Researcher: The target is NUDIX hydrolase from Actinomycetes, with this sequence: MRWRVNSKRTLYQDQWVHLRTADVELPDGRHLDHRLIETGPGVGAVVVVDHKVLLLWRHRFITDTWGWEIPLGGIEPGESAEAAARREVEEETGWRPTGALTPLTYTQPSPGLITSEHHIFRAEQAELIGEPRDYFESERIEWIPLTDVRRLIDTGDITAATTLTVLLYLA
The starting nanobody, numbered sequentially along its chain, is: QVQLQESGGGLVQPGGSLRLSCAASGSNPRFLWEGWYRQPPGKQREWVATIYPRGTIFYADSVKGRFAISRDNAKNTVYLQMNDLKPEDTAVYYCNAKAGLTESWGQGTQVTVSS

Modelled complex:
Amino acid sequence: MRWRVNSKRTLYQDQWVHLRTADVELPDGRHLDHRLIETGPGVGAVVVVDHKVLLLWRHRFITDTWGWEIPLGGIEPGESAEAAARREVEEETGWRPTGALTPLTYTQPSPGLITSEHHIFRAEQAELIGEPRDYFESERIEWIPLTDVRRLIDTGDITAATTLTVLLYLA
Amino acid sequence: QVQLQESGGGLVQPGGSLRLSCAASGSNPRFLWEGWYRQPPGKQREWVATIYPRGTIFYADSVKGRFAISRDNAKNTVYLQMNDLKPEDTAVYYCNAKAGLTESWGQGTQVTVSS
Repeated sequence: MRWRVNSKRTLYQDQWVHLRTADVELPDGRHLDHRLIETGPGVGAVVVVDHKVLLLWRHRFITDTWGWEIPLGGIEPGESAEAAARREVEEETGWRPTGALTPLTYTQPSPGLITSEHHIFRAEQAELIGEPRDYFESERIEWIPLTDVRRLIDTGDITAATTLTVLLYLA
Repeated sequence: QVQLQESGGGLVQPGGSLRLSCAASGSNPRFLWEGWYRQPPGKQREWVATIYPRGTIFYADSVKGRFAISRDNAKNTVYLQMNDLKPEDTAVYYCNAKAGLTESWGQGTQVTVSS
């Protein structure tokens, strides 16, 4: 059943986060004071060349975990989604996608709390242009054979939800 | 199975406008995204535009500002409004959609822009 949203109010907002609460009326007449976080869209790209996927090995301080991830980030003012996806790959890995980008998949990472959406493109060509912009965001950048992806999932080395989803489409 | 059928193609003069339609039929699942591609004569198929479940829309840079994608949920139909058409927009236009693991394609509709 669709729940009725009677109102929303802001609990906290700054340049990074917009935390709100909603008065939600359930079909049985009960009301919830339900928290939610407003965010903009995320874009990223899975880069696959010669049966290998470009991944970065990084630590996430919030969960205190290591994992392989695809490049993913926000869209800057005035920037197209295609340009944003190319820029995020280049900035995070030092590789520049050089061919066409095409939509691959879409996820809602945490729809019970966050309005976030992830829009993932596929790229099939890239060239190395330098170092990642911020050397401290990842420990390693590697081309991983697609035949190894299932094993990395099974051993718990890929747990970020959007990365996991994307790589299952490729495996 | 979902089936996609394009319509609205044709011959138009440069600077003109055309609206393509893509009707979905069959099982009609909830789509992860719906969009348009085109294949110009002698070239590879290229992405044009995509619309997502919450209404986010992305365009290829070559058509941004001239084309507009929209969706009519009641009719299970996606539209591509093409304005200020140029000879380089001549192509077979395909709609496509992603539902779970399955990507479906229409048969294509010809758009010809000639003086």

Modeller: Every structure and every binding effect discussed here is a computed prediction; none has been measured.

Researcher: Tell me what F58W does to affinity for the target.

Modeller: Phe58 is in CDR2 of the binder, where its ring packs among target residues Val43, Ile75, Ala81 and His119. The replacement is predicted to lower affinity by a large margin, so the starting design remains the reference. The model finds no reliable placement for Trp58. A likely reason is size: tryptophan is bulkier than phenylalanine and may not fit the same space.

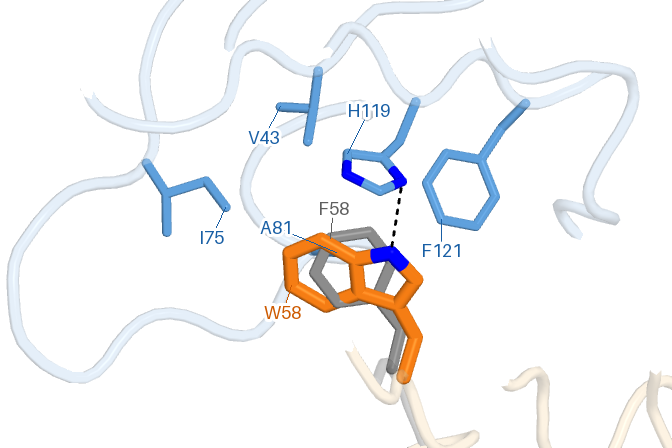
F58W, with the old side chain in gray, the new one in orange and target residues Val43, Ile75, Ala81, His119 and Phe121 in blue. In every panel, a dashed line is a polar contact in that particular model; the description keeps to bonds found in a majority of the models.

Researcher: Evaluate F58M: better binder, worse binder, or equivalent?

Modeller: The residue replaced is again Phe58, with the same four target neighbours. This is a worse binder by prediction, and far worse. The reference is unchanged. Met58 has no dependable modelled position either. Methionine is nonpolar like phenylalanine, so greasiness alone does not seem to be enough; the flat aromatic ring probably matters too.

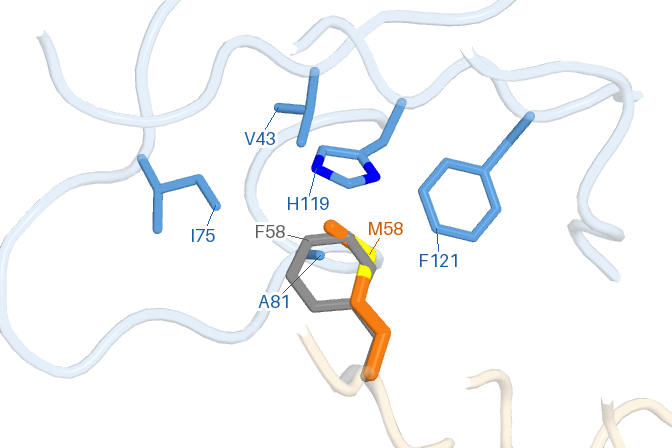
F58M beside target residues Val43, Ile75, Ala81, His119 and Phe121.

Researcher: I need a binder at least as good as the reference. Does the variant with N28T and K98L clear that bar?

Modeller: Asn28, in CDR1, has no steady contact with the target. Lys98, in CDR3, lies against target Tyr169. Yes, the variant is predicted to surpass the reference, and it becomes the new one. Thr28 still makes no steady contact, while Leu98 keeps Tyr169 and adds target Thr105. The contacts point to position 98, where an uncharged, nonpolar side chain may suit the tyrosine ring better, but the two replacements were not separated.

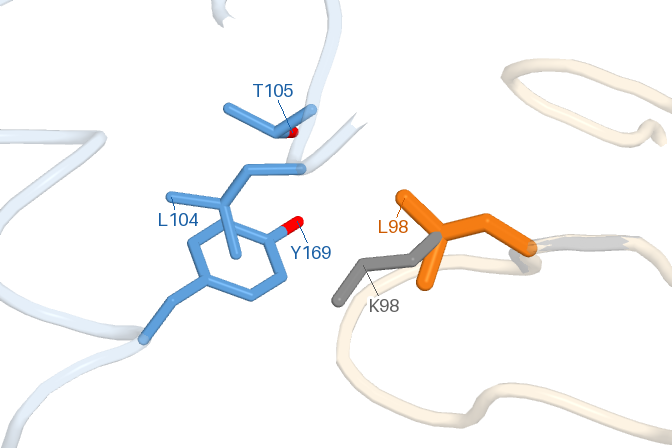
K98L beside target residues Leu104, Thr105 and Tyr169.

Researcher: Please excuse the basic question, but what does combining T50M and F58S do to affinity for the target?

Modeller: Both positions are in CDR2. Thr50 only grazes target Pro103, whereas Phe58 fills its usual place among Val43, Ile75, Ala81 and His119. The pair is predicted to reduce affinity severely, so the reference stands. Neither new side chain can be placed with confidence. Serine is small and polar, so it would probably leave much of the space around Phe58 empty, though the share owed to T50M is unknown.

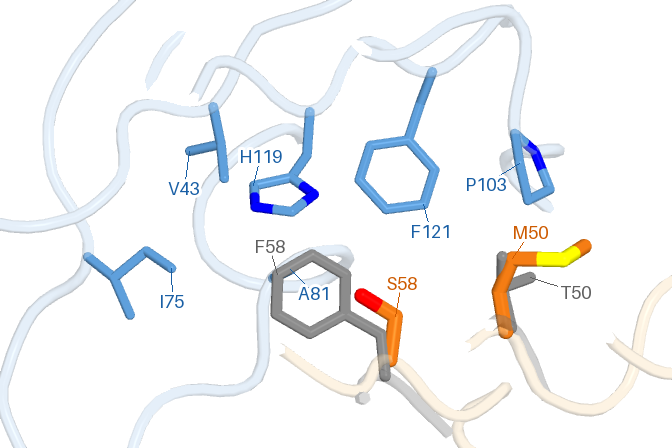
T50M and F58S beside target residues Val43, Ile75, Ala81, Pro103, His119 and Phe121.

Researcher: Tell me what W33V, F58S and L98I together do to affinity for the target.

Modeller: Trp33, in CDR1, packs against target Pro103 and Thr105, and its side chain hydrogen-bonds to the backbone of Leu104. Phe58 holds its four neighbours, and Leu98 touches Thr105 and Tyr169. The combination is expected to lower affinity drastically, and the reference does not move. The model loses a trustworthy arrangement at all three positions. Two large aromatic side chains give way to small ones, which probably costs a good deal of packing, but no single replacement can be blamed.

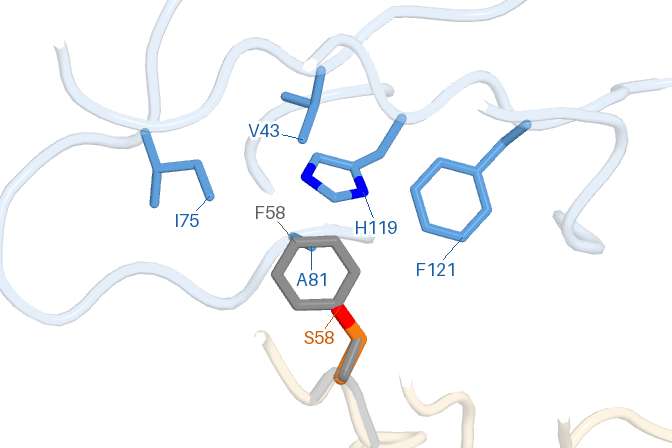
F58S laid onto the earlier design's pose, beside target residues Val43, Ile75, Ala81, His119 and Phe121.

Researcher: Evaluate P53V with L101F: better binder, worse binder, or equivalent?

Modeller: Pro53, in CDR2, rests on target Tyr106; Leu101, in CDR3, rests on target Tyr169. The prediction is a much worse binder, and the reference is kept. Neither Val53 nor Phe101 settles into a believable position. Phenylalanine is larger than leucine and may crowd the site near Tyr169, though P53V could also contribute.

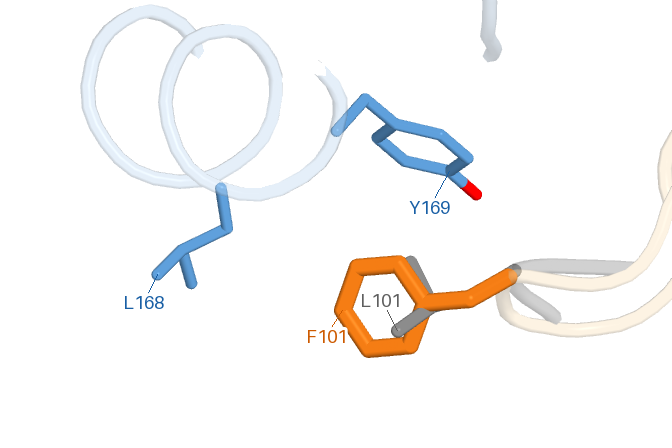
L101F beside target residues Leu168 and Tyr169.

Researcher: I need a binder at least as good as the reference. Does the variant with P53S and L101Y clear that bar?

Modeller: The same two contacts are at stake, Pro53 with Tyr106 and Leu101 with Tyr169. No, it is predicted to fall far short, and the reference carries on. Once more the modelled complex gives no firm position for either new residue. Tyrosine, too, is bulkier than leucine, so crowding at 101 remains a plausible reason, but both variants at 101 also changed position 53.

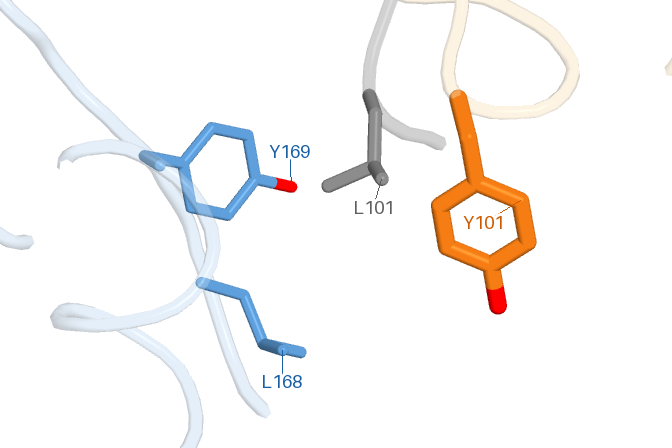
L101Y laid onto the earlier design's pose, beside target residues Leu168 and Tyr169.

Researcher: Please excuse the basic question, but what do L32Y, R54D and G100D do together to affinity for the target?

Modeller: Leu32, in CDR1, touches target Tyr106. Arg54, in CDR2, packs along target Glu117, and its side chain hydrogen-bonds to the backbone of Thr115. Gly100, in CDR3, uses its own backbone to hydrogen-bond with Tyr169. The trio is predicted to reduce affinity greatly, leaving the reference in place. None of the three new residues has a position worth trusting. One likely problem is charge: Asp54 would put a negative group where a positive one faced Glu117. The other two replacements may matter as well.

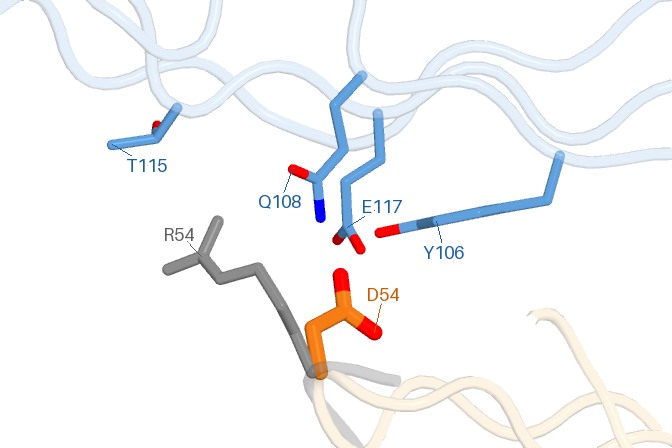
R54D laid onto the earlier design's pose, beside target residues Tyr106, Gln108, Thr115 and Glu117.

Researcher: Tell me what L98S does to affinity for the target.

Modeller: Leu98 packs against target Thr105 and Tyr169. On its own, this replacement is predicted to lower affinity, clearly but not as drastically as the variants that lose their pose. The reference holds. Ser98 makes no steady contact, and framework residue Tyr37 also lets go of target Thr102. Serine is probably too short and too polar to replace leucine's nonpolar packing.

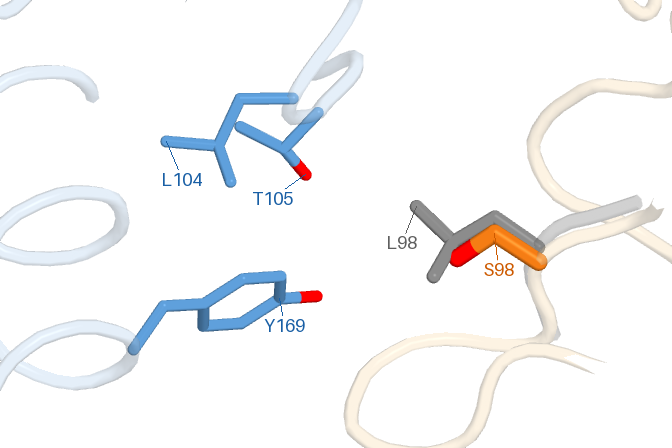
L98S beside target residues Leu104, Thr105 and Tyr169.

Researcher: Evaluate L32I, Y52H and P53E as a set: better binder, worse binder, or equivalent?

Modeller: All three old residues touch target Tyr106, and Tyr52, in CDR2, also reaches His119. The set is predicted to be a far worse binder, so the reference stays. No convincing placement emerges for Ile32, His52 or Glu53. With three neighbours of Tyr106 altered at once, the cause can't be pinned down; a charged glutamate in place of nonpolar proline is one plausible contributor.

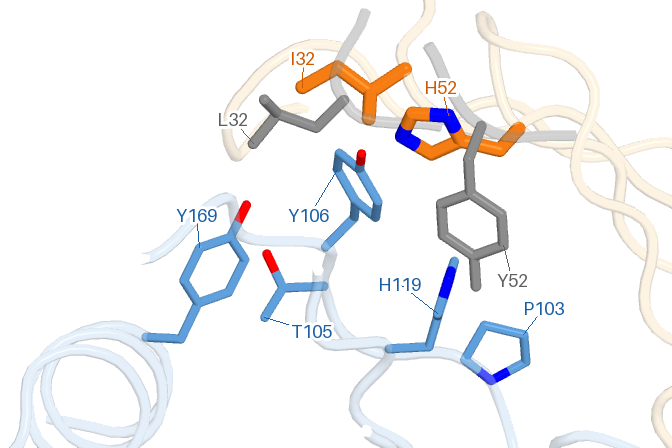
L32I and Y52H beside target residues Pro103, Thr105, Tyr106, His119 and Tyr169.

Researcher: I need a binder at least as good as the reference. Does the W33F variant clear that bar?

Modeller: Trp33 packs against target Pro103 and Thr105, with its side-chain hydrogen bond to the backbone of Leu104. Yes, the variant is predicted to surpass the reference and takes its place. Phe33 keeps Pro103 and Thr105 and now packs against Leu104 as well, although the hydrogen bond is gone. The smaller aromatic ring perhaps fits this strand more closely, and that seems to outweigh the lost bond. As the only replacement, W33F accounts for the whole predicted gain.

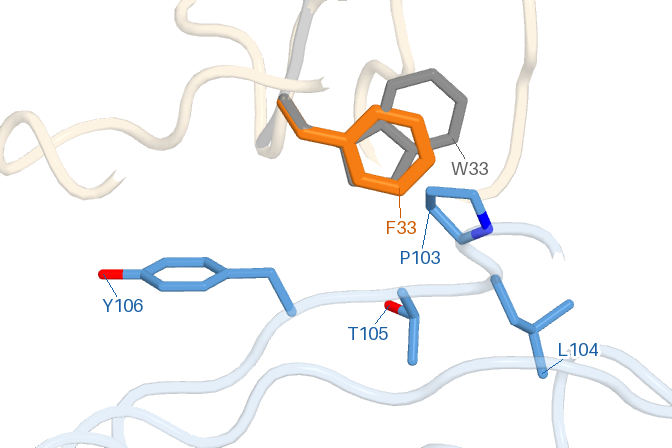
W33F beside target residues Pro103, Leu104, Thr105 and Tyr106.

Researcher: Please excuse the basic question, but what do P53I, I57T and L98K do together to affinity for the target?

Modeller: Pro53 touches target Tyr106, Ile57 in CDR2 has no steady contact, and Leu98 packs against Thr105 and Tyr169. The combination is predicted to leave affinity about where it was, so the reference is retained. Ile53 still meets Tyr106, and Thr57 still contacts nothing steadily. Lys98 keeps Tyr169, gives up Thr105 and gains a side-chain hydrogen bond to the backbone of Leu104; elsewhere, Thr56 loses His119. Gains and losses may roughly cancel, so this says little about any one replacement.

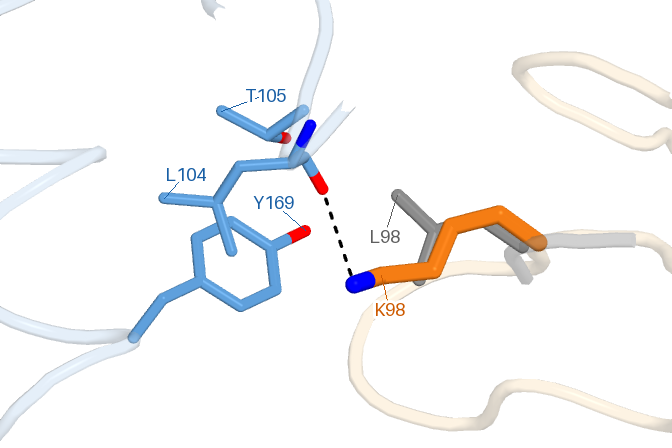
L98K beside target residues Leu104, Thr105 and Tyr169.

Researcher: Tell me what L32F with R54K does to affinity for the target.

Modeller: Leu32 touches target Tyr106; Arg54 packs along Glu117 and hydrogen-bonds through its side chain to the backbone of Thr115. The pair is predicted to lower affinity by a wide margin, and the reference remains. Neither Phe32 nor Lys54 is placed reliably. Lysine keeps arginine's positive charge, so lost charge cannot be the explanation, and the contacts don't show which replacement does the harm.

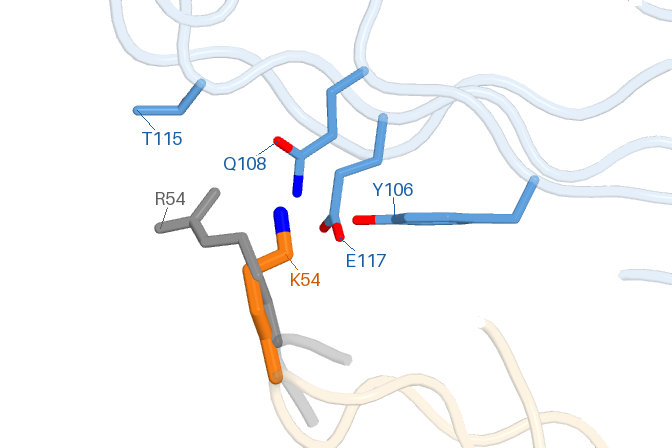
R54K laid onto the earlier design's pose, beside target residues Tyr106, Gln108, Thr115 and Glu117.

Researcher: Evaluate F33V, R54E and F58Q together: better binder, worse binder, or equivalent?

Modeller: Phe33 packs against target Pro103, Leu104 and Thr105. Arg54 has its contacts with Thr115 and Glu117, and Phe58 sits among Val43, Ile75, Ala81 and His119. The prediction is a far worse binder, and the reference is untouched. All three new side chains lack a credible position. Glu54 would set like charge against Glu117, a probable penalty, but the two lost aromatic rings could matter just as much.

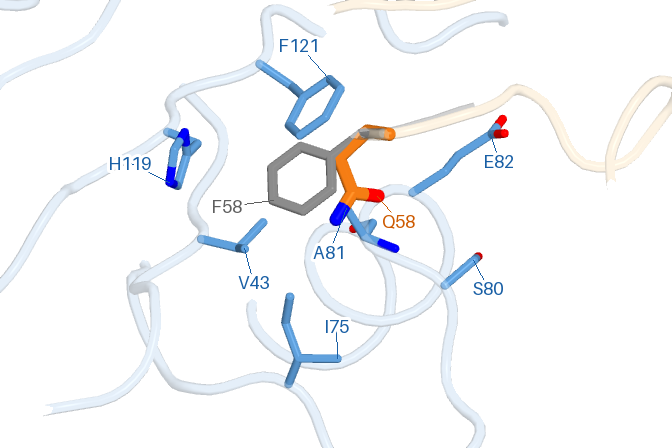
F58Q laid onto the earlier design's pose, beside target residues Val43, Ile75, Ser80, Ala81, Glu82, His119 and Phe121.

Researcher: I need a binder at least as good as the reference. Does the variant with Y52I and F58Y clear that bar?

Modeller: Tyr52 packs against target Tyr106 and His119, and Phe58 keeps its four neighbours, His119 among them. No, it is predicted to fall well short, so the reference stays. The model is unsure where either Ile52 or Tyr58 goes. Tyr58 keeps the ring but adds a polar hydroxyl in largely nonpolar surroundings, which may be unwelcome; Y52I may share the blame.

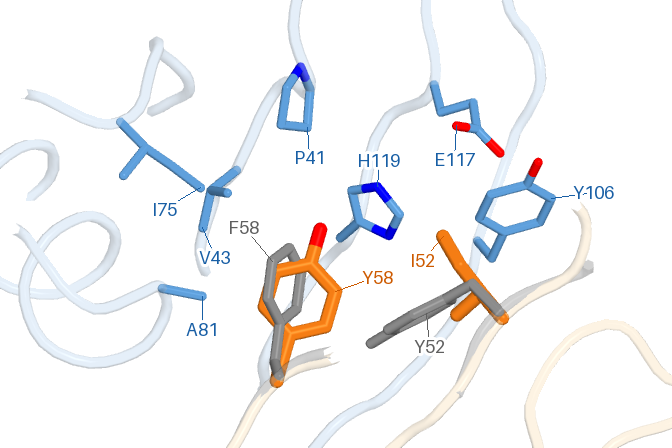
Y52I and F58Y laid onto the earlier design's pose, beside target residues Pro41, Val43, Ile75, Ala81, Tyr106, Glu117 and His119.

Researcher: Please excuse the basic question, but what do F33L, T50N and R54K do together to affinity for the target?

Modeller: Phe33 covers target Pro103, Leu104 and Thr105, Thr50 touches Pro103, and Arg54 engages Thr115 and Glu117. Together they are predicted to reduce affinity sharply, and the reference is kept. Here the new contacts can be read: Leu33 retains only Thr105, Asn50 still meets Pro103, and Lys54 stays against Glu117 without the hydrogen bond to Thr115. The loss of an aromatic ring at 33 probably hurts, though the variant does not isolate it.

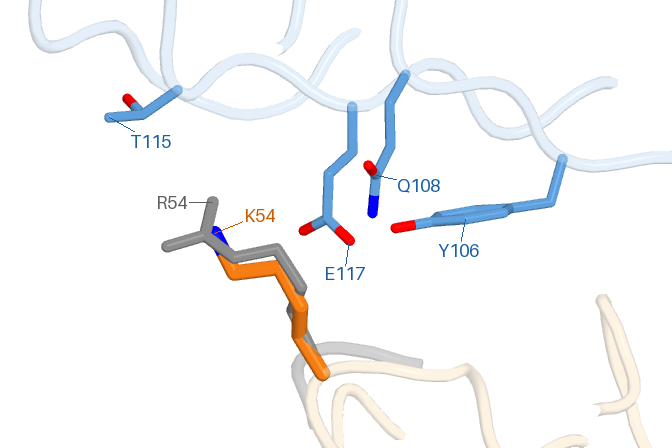
R54K beside target residues Tyr106, Gln108, Thr115 and Glu117.

Researcher: Tell me what Y52F, P53I and T102S do together to affinity for the target.

Modeller: Tyr52 packs against target Tyr106 and His119, Pro53 touches Tyr106, and Thr102 in CDR3 has no steady contact. The trio is predicted to raise affinity, and it becomes the new reference. Phe52 and Ile53 keep the contacts of the residues they replace, and Ser102 still touches nothing steadily. Arg54 loses its hydrogen bond to the backbone of Thr115. Trading tyrosine's hydroxyl for a purely nonpolar ring may help beside Tyr106, but the contact lists barely change and don't settle which replacement matters.

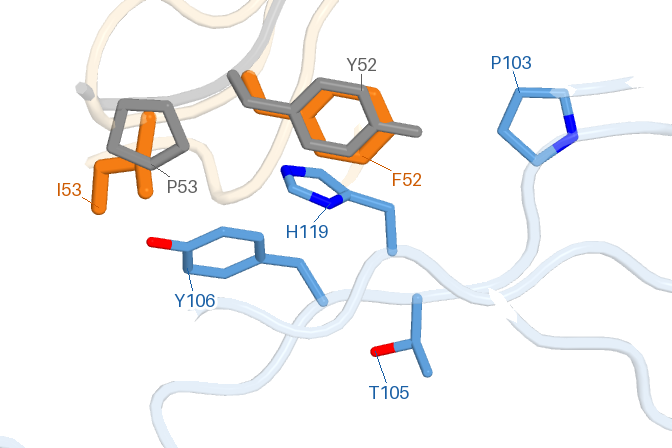
Y52F and P53I beside target residues Pro103, Thr105, Tyr106 and His119.

Researcher: Which design is best overall, and what does it teach about this target?

Modeller: The best is the last reference, carrying N28T, K98L, W33F, Y52F, P53I and T102S. It is predicted to bind far better than the starting design, with moderate confidence in its modelled interface. Its sequence is: QVQLQESGGGLVQPGGSLRLSCAASGSTPRFLFEGWYRQPPGKQREWVATIFIRGTIFYADSVKGRFAISRDNAKNTVYLQMNDLKPEDTAVYYCNALAGLSESWGQGTQVTVSS

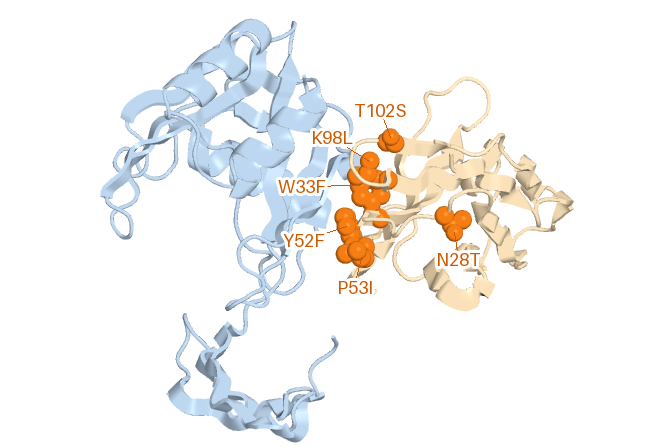
The whole final complex, with the target in pale blue, the binder in pale orange and the side chains that differ from the start as orange spheres.

Researcher: So what does this target want from a binder?

Modeller: Above all, the predictions favor phenylalanine at 58, set among Val43, Ile75, Ala81 and His119. Tryptophan and methionine each fail there alone, and serine, glutamine and tyrosine fail in combinations.

At 33, they favor an aromatic side chain against Pro103, Leu104 and Thr105, with phenylalanine ahead of tryptophan. Valine and leucine appear only in failed combinations.

Around Tyr106, nonpolar side chains look best: leucine at 32, phenylalanine at 52 and isoleucine at 53, though the last two were never tested alone.

At 54, keep arginine facing Glu117. Acidic replacements are a poor bet, and even lysine appears only in variants that lose, always with other changes.

At 98, leucine suits Thr105 and Tyr169, and serine is worse. Lysine may be tolerable, since it appears in a variant predicted to be equivalent.

Beside it, keep Gly100 and Leu101 near Tyr169; aspartate at 100 and larger aromatics at 101 occur only in failed combinations.

In short, the predictions favor well-fitted nonpolar and aromatic side chains with one arginine at the acidic spot, and they warn against polar or poorly sized replacements at 58.